# A nanobody against 6-carboxy-5,6,7,8-tetrahydropterin synthase

The target was 6-carboxy-5,6,7,8-tetrahydropterin synthase, a bacterial enzyme of queuosine biosynthesis. The site combined helices and loops, with nonpolar and aromatic side chains set among polar ones.

Target sequence: MPKWIVSKSIEIDASHIVEGYNGPCARLHGHRWRIEASIIVEKLNEIGIGIDFSEIKQKLENLNLDHQHLNDIISPATAESLAKYIFDTLKQQGLNVLKVTVWETPNNKIEYSDD

Starting nanobody: QVQLVESGGGSVQAGGSLRLSCAASGTTPNILQYGWFRQAPGKEREGVAALRTVASKPYYADSVKGRFTVSLDNAKNTVYLQMNSLKPEDTALYYCAASDINLPFRRMSKEADYWGQGTQVTVSA

Predicted structure:
Amino acid sequence: MPKWIVSKSIEIDASHIVEGYNGPCARLHGHRWRIEASIIVEKLNEIGIGIDFSEIKQKLENLNLDHQHLNDIISPATAESLAKYIFDTLKQQGLNVLKVTVWETPNNKIEYSDD
Amino acid sequence: QVQLVESGGGSVQAGGSLRLSCAASGTTPNILQYGWFRQAPGKEREGVAALRTVASKPYYADSVKGRFTVSLDNAKNTVYLQMNSLKPEDTALYYCAASDINLPFRRMSKEADYWGQGTQVTVSA
Repeated sequence: MPKWIVSKSIEIDASHIVEGYNGPCARLHGHRWRIEASIIVEKLNEIGIGIDFSEIKQKLENLNLDHQHLNDIISPATAESLAKYIFDTLKQQGLNVLKVTVWETPNNKIEYSDD
Repeated sequence: QVQLVESGGGSVQAGGSLRLSCAASGTTPNILQYGWFRQAPGKEREGVAALRTVASKPYYADSVKGRFTVSLDNAKNTVYLQMNSLKPEDTALYYCAASDINLPFRRMSKEADYWGQGTQVTVSA
């Protein structure tokens, strides 16, 4: 079956601590995270749009992750847990989520999917 | 739009228990957070308990910790507040609230998107 994959990202500034980690990053540390949702769309509307990018953006922004301490939201406060949290939330809201991608830094990413 | 309907209020003696229910209807998949609030006559509305619909990590006011338990049945879109070891100071009108945005607990009382009509809880000495 043909399908479209619509992706939208946002950037957030958030701090976290990963307890039990050995190394310089075991203390409170902040990152500029990039969060991307990839949504499977099988039908387009009358003007050829599957899902509006602004809808994806708004749903990500409603999670209110920017300027937060991630340990107050998820546990453990890892990129893996963040990706899963976002995935599960968007799926609950009725989106056909292919994957969620989280960049902790520009060169380090985690992708979460349940297939 | 979301509608919230509370039930389960009533009168009990100190030390007793009540279980409040809040049934949500409408665009409930957009809800990210539920909370319970209460207001006694002449006082400001205060937060009692809250939880997120994903990664259920409940928050409780210090005055109710260990006595009250909030829970959510996602299949029924119903949030519950189990209230044990009730005290006269727990007497208030109890409200259910919901939001399409994750809010810090302290901000939810003023910024939550949807509110129920309230259910009265009265605790006699």

All structures and outcomes here were predicted by a model, and none was checked experimentally. Numbering runs sequentially along each chain and follows no antibody scheme. Every swap was in the binder, and each round was built on and compared with the best design so far.

## The three CDRs across the site

In round 1, with L32->A + V54->Y + N102->Q introduced, the predicted verdict for binding was severe impairment. Beforehand, L32 in CDR1 lay against target N62 and L63, and V54 in CDR2 against target Y85, D88 and T89. N102 in CDR3 hydrogen-bonded to target N62, L63, N64 and Y85. The variant could not be placed reliably, and no single swap could be blamed.

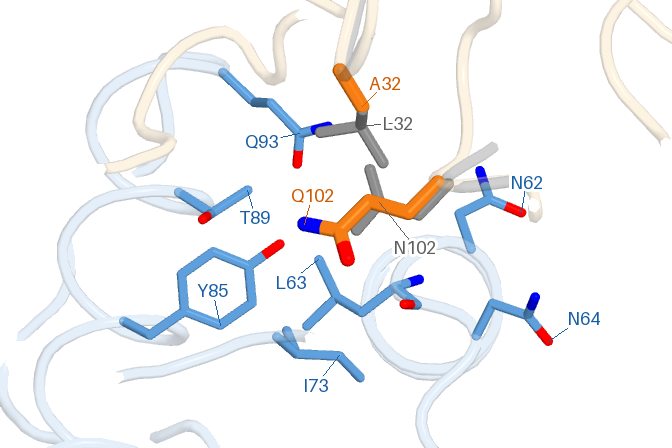
N102->Q and L32->A overlaid on the earlier pose near target N62, L63 and Y85, with old side chains gray, new ones orange and target residues blue. Each close-up shows one of several predicted models, with close polar atoms joined by dashes; some don't hold up in repeat predictions, and the text doesn't count them.

When L32->R was made in round 2, predicted recognition of the target deteriorated sharply. The leucine's fit against target N62 and L63 gave way to an uncertain pose. A long, charged side chain probably suited the nonpolar surface of L63 poorly.

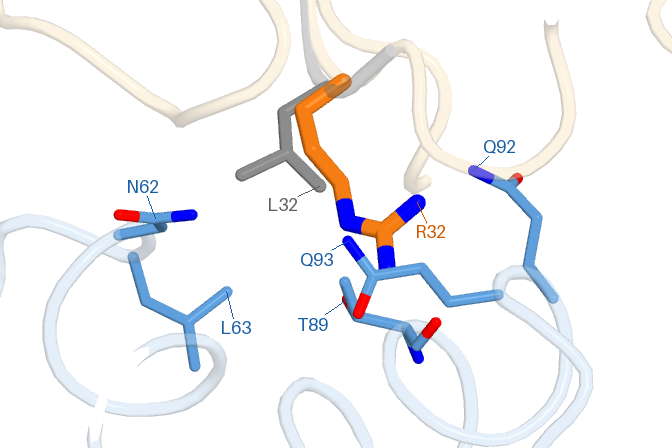
L32->R overlaid on the earlier pose, near target N62, L63 and Q93.

Round 3 modeled Y59->F + D100->A + R107->Q, which appeared to leave binding essentially unaffected. Position 59 in CDR2 stayed clear of the target. In CDR3, position 100 still only brushed target N62, and position 107 lost a faint contact with target N64. Binder R52 gained a hydrogen bond to the target's L63 backbone, without evident benefit. The swaps were not kept.

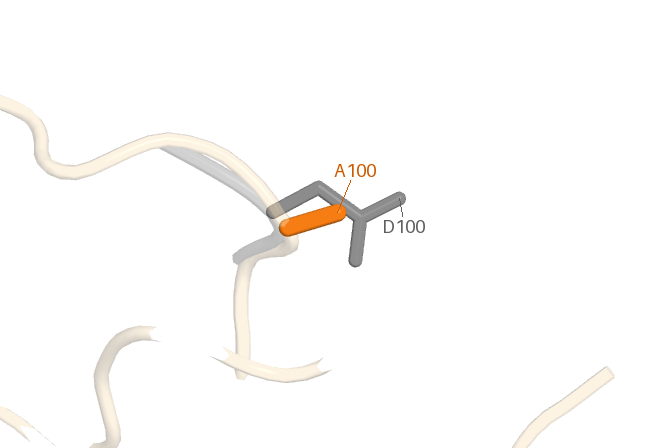
D100->A, with no target residue near enough to draw.

The N30->V + R52->K + V54->I variant of round 4 was predicted to engage the target far less strongly. N30 in CDR1 had grazed target K59 and Q93, R52 in CDR2 had grazed target D72, I73 and Y85, and V54 had rested on the Y85 helix. No dependable pose remained to show which change mattered.

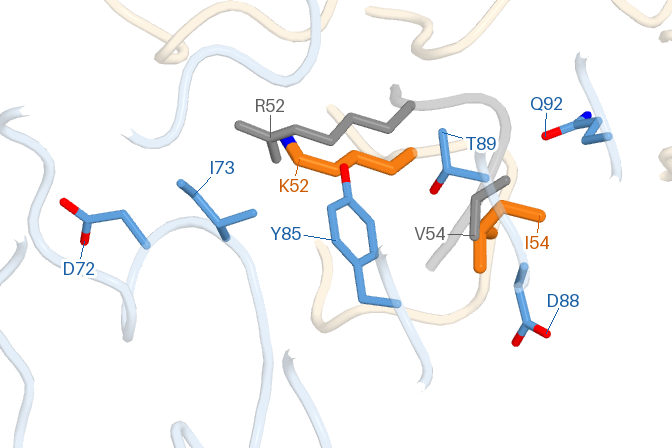
V54->I and R52->K near target I73, Y85, D88 and T89.

## The target surface from N62 to Y85 and its neighbors

In a word, the prediction for N102->V in round 5 was better. Valine gave up the asparagine's hydrogen bonds to target L63, N64 and Y85, but kept the backbone pairing with N62 and nestled against L63 and N64. Binder R52 now bonded to the L63 backbone and lay against Y85, while binder S56 met target I73. A small nonpolar group may have suited L63 while leaving nearby polar partners to the arginine. This became the best design so far.

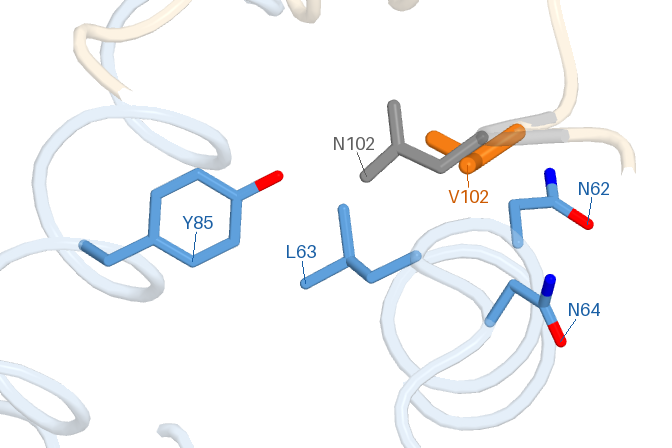
N102->V beside target N62, L63, N64 and Y85.

With R52->E introduced in round 6, the computed verdict was heavy impairment. Arginine had hydrogen-bonded to the target's L63 backbone and to Y85, and had lain along I73 and Y85. The glutamate variant found no convincing pose. Glutamate is shorter, negative and unable to donate a hydrogen bond to a backbone carbonyl, which plausibly explained the loss.

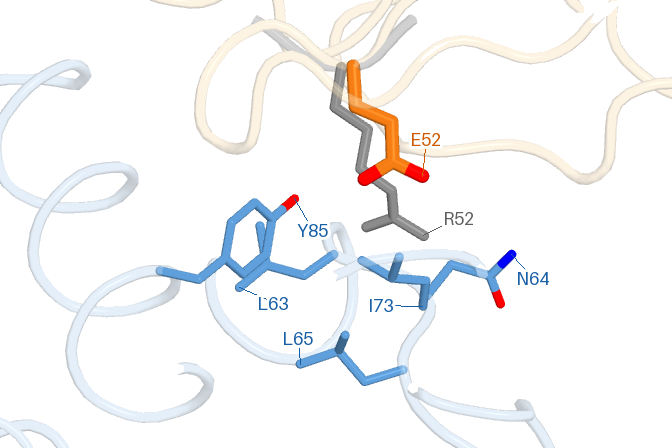
R52->E overlaid on the earlier pose, near target L63, I73 and Y85.

When L32->G was made in round 7, modeled recognition fell steeply. Leucine by then touched target Q93 as well as N62 and L63. Glycine removed that side chain and probably loosened the loop, and the binder's placement became uncertain.

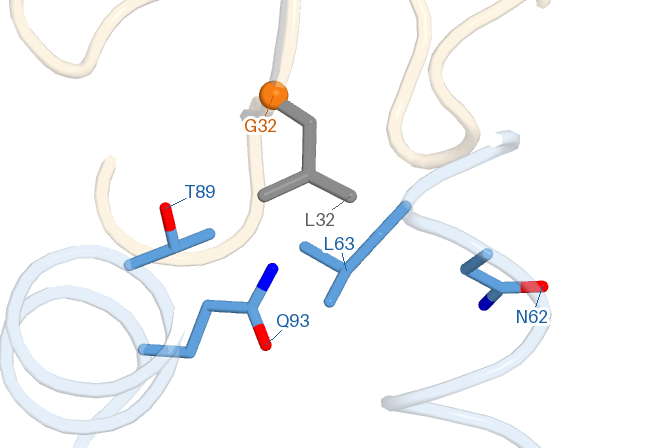
L32->G near target N62, L63 and Q93.

Round 8 modeled L32->H, which appeared to impair binding greatly. Histidine offered bulk for the same patch, but as a flat, polar ring, and no trustworthy pose emerged. Together with arginine and glycine, it suggested that this position needed both leucine's shape and its nonpolar character.

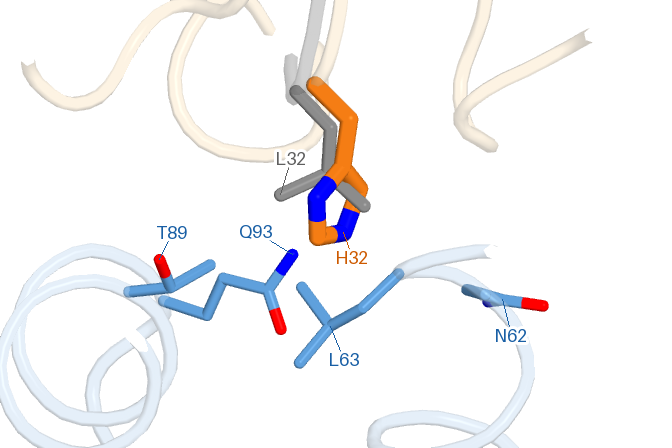
L32->H near target N62, L63 and Q93.

The P29->V + I31->V + R52->Y variant of round 9 was predicted to engage the target less strongly. In CDR1, position 29 still skimmed target Q92 and Q93, while position 31 lost its backbone hydrogen bond to Q92. Tyrosine at 52 reached target I73 but lacked arginine's bonds to L63 and Y85. Those losses offered a likely explanation, although the swaps were not separated.

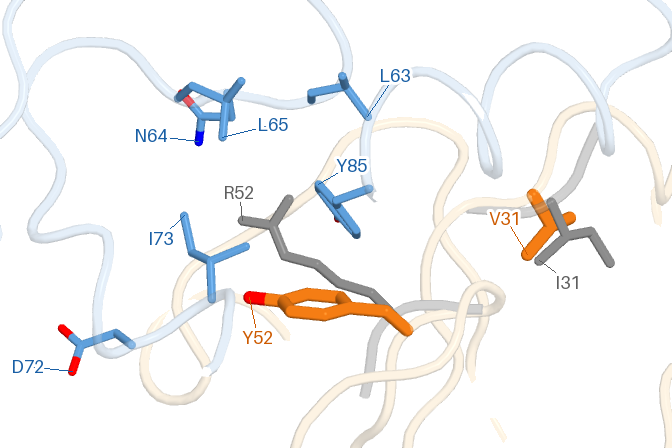
R52->Y and I31->V, shown with target L63, I73 and Y85.

## CDR2 beside target I73

Summed up in a word, the prediction for S56->Y in round 10 was worse. Serine had sat against target I73, whereas tyrosine made no lasting contact. Neighboring binder K57 also lost its backbone pairing with I73. The ring may have been awkward to accommodate in this turn.

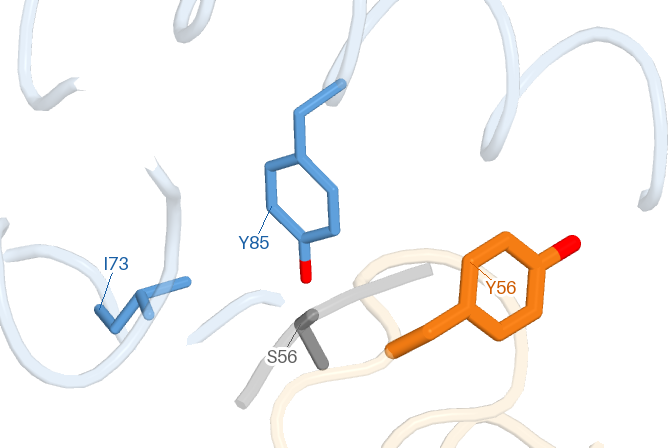
S56->Y near target I73 and Y85.

With S56->K introduced in round 11, the predicted verdict was little or no change, and the swap was not kept. Lysine also lost the I73 contact and the K57 pairing, so those losses alone could not explain the tyrosine result. Here binder A55 met target Y85 and the backbone of binder P29 bonded to target Q92, perhaps in compensation.

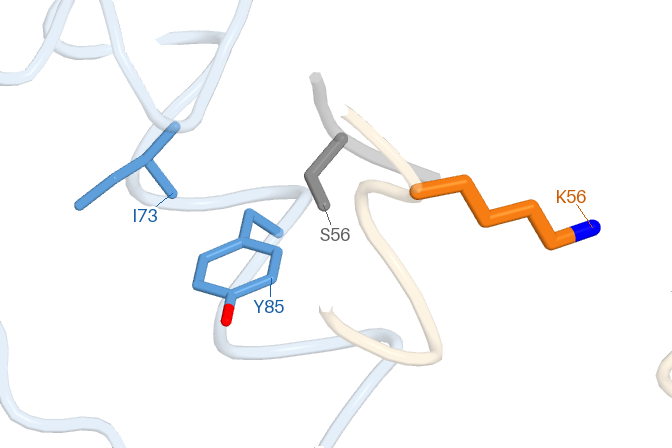
S56->K near target I73 and Y85.

## The target's N62 region and Y85 helix

When P29->T + V54->I + I101->S was made in round 12, predicted recognition deteriorated. Position 29 remained marginal, and position 101 in CDR3 still rested on target N62. Isoleucine at 54 kept valine's partners and added target Q92. Elsewhere, binder R52 no longer lay against target Y85, nor S56 against I73. The contacts did not single out a cause.

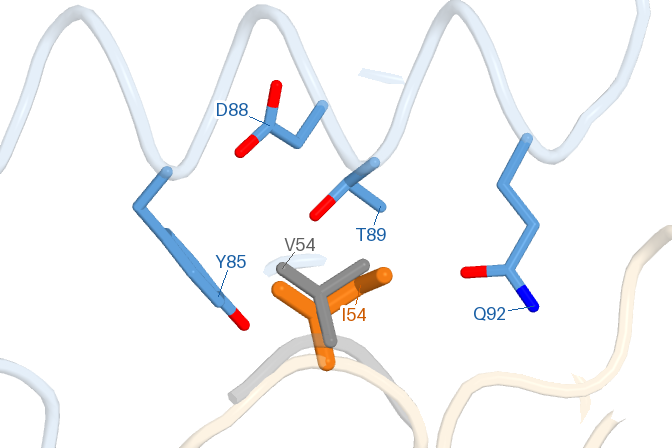
V54->I against target Y85, D88, T89 and Q92.

Round 13 modeled D100->G, which appeared to leave binding about the same. Both residues only grazed target N62. As in round 3, the acidic side chain seemed dispensable, but its removal was not carried forward.

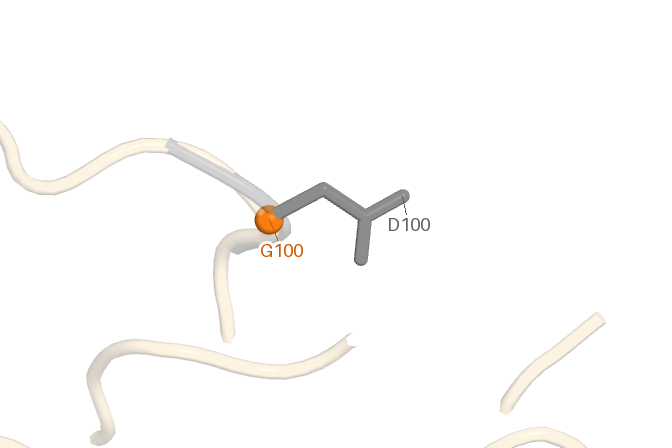
D100->G, with no target residue within drawing range.

The R52->L + T53->R + V102->S variant of round 14 engaged the target less strongly in the prediction. Leucine at 52 still covered target I73 and Y85 but could not form side-chain hydrogen bonds. Arginine at 53, in CDR2, leaned on target Q92 where threonine had bonded to it. Serine at 102 kept the N62 backbone pairing and bonded to N64, but offered less nonpolar surface. Any of these could have contributed.

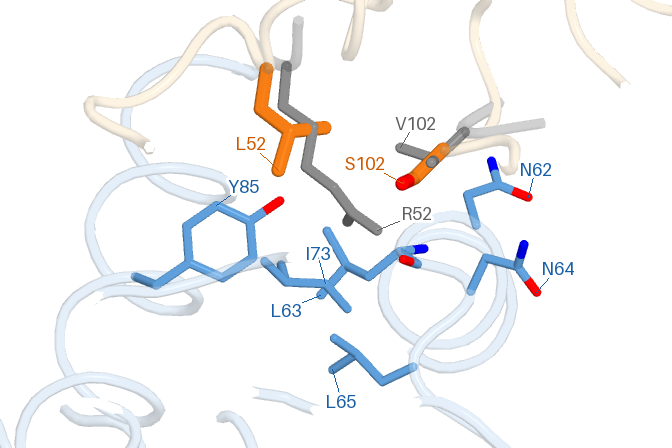
R52->L and V102->S near target N62, L63, I73 and Y85.

In a word, R52->K in round 15 was predicted to be worse. Lysine preserved the charge, yet only brushed target I73 and Y85 and lost the hydrogen bonds to L63 and Y85. Positive charge was evidently insufficient. Arginine's flat guanidinium group, able to donate in several directions, probably mattered.

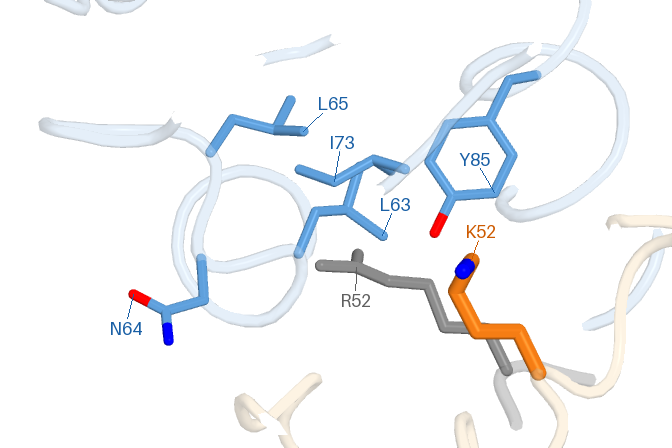
R52->K near target L63, I73 and Y85.

## Around target Q92 and Q93, and the N64 loop

With P29->R + I101->V + P104->R introduced in round 16, the predicted verdict was improvement. Arginine at 29 settled against target Q93, which proline had only skimmed. Valine at 101 kept the N62 contact. Arginine at 104, in CDR3, extended a light touch on target N64 to D66, H67 and Q68, and the backbone of binder V102 bonded to N64. Longer reach may have helped, but no swap could be credited individually. All were carried forward.

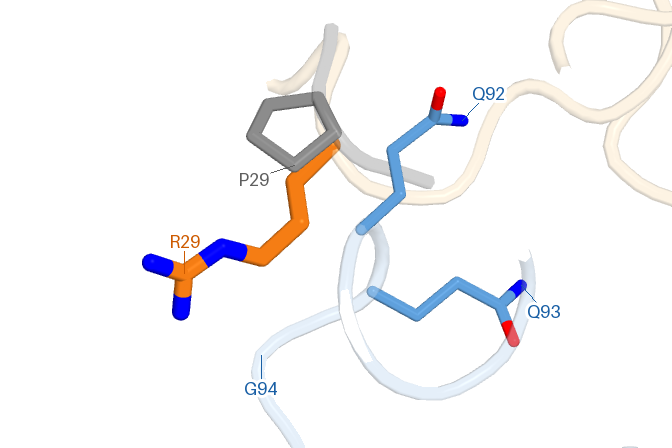
P29->R beside target Q92, Q93 and G94.

When V54->L was made in round 17, modeled recognition improved, and the swap was kept. Leucine retained target Y85, D88 and T89 and reached Q92. Binder A55 met target I73 and Y85, and R52 bonded to the target's N64 backbone, although T53 lost its bond to Q92. Isoleucine had also reached Q92, in a combination that fared worse. Leucine's more distant branch may have fitted the helix better, but isoleucine was never tested alone.

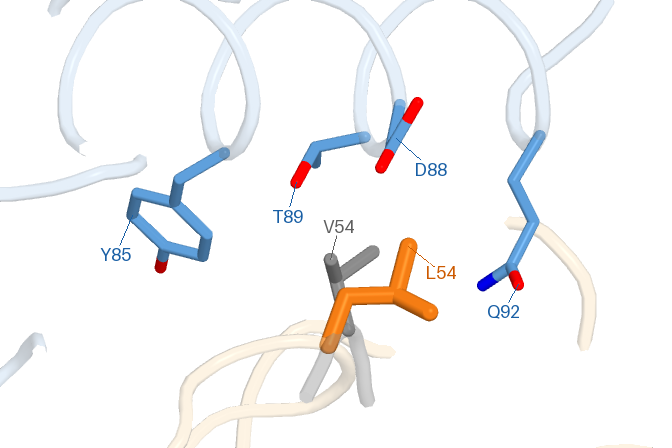
V54->L against target Y85, D88, T89 and Q92.

## The interface as a whole

The overall best design carried P29->R + V54->L + I101->V + N102->V + P104->R. Its predicted binding was far better than that of the start, and its interface was modeled with confidence.

Final nanobody: QVQLVESGGGSVQAGGSLRLSCAASGTTRNILQYGWFRQAPGKEREGVAALRTLASKPYYADSVKGRFTVSLDNAKNTVYLQMNSLKPEDTALYYCAASDVVLRFRRMSKEADYWGQGTQVTVSA

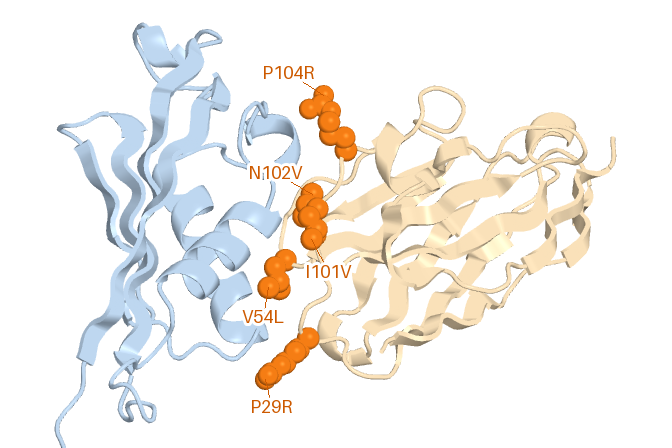
The final complex, with the target pale blue, the binder pale orange and side chains that differ from the start as orange spheres.

The predictions favored a binder with nonpolar side chains around a hydrogen-bonding arginine. Leucine at 32 and valine at 102 covered the target's N62 and L63 region, with the backbone of 102 paired to N62. Leucine at 54 lay along the Y85 helix. Arginine at 52 linked the target's L63 and N64 backbone to Y85.

Binder A55, S56 and K57 held the region around target I73, and framework N74 bonded to target Q92, though of these only S56 was varied. Arginines at 29 and 104 and valine at 101 were favored only as a set, while position 100 was tolerant. The changes to avoid, by these predictions, were charged, polar or very small residues at 32, tyrosine at 56, and replacement of arginine at 52, even by lysine.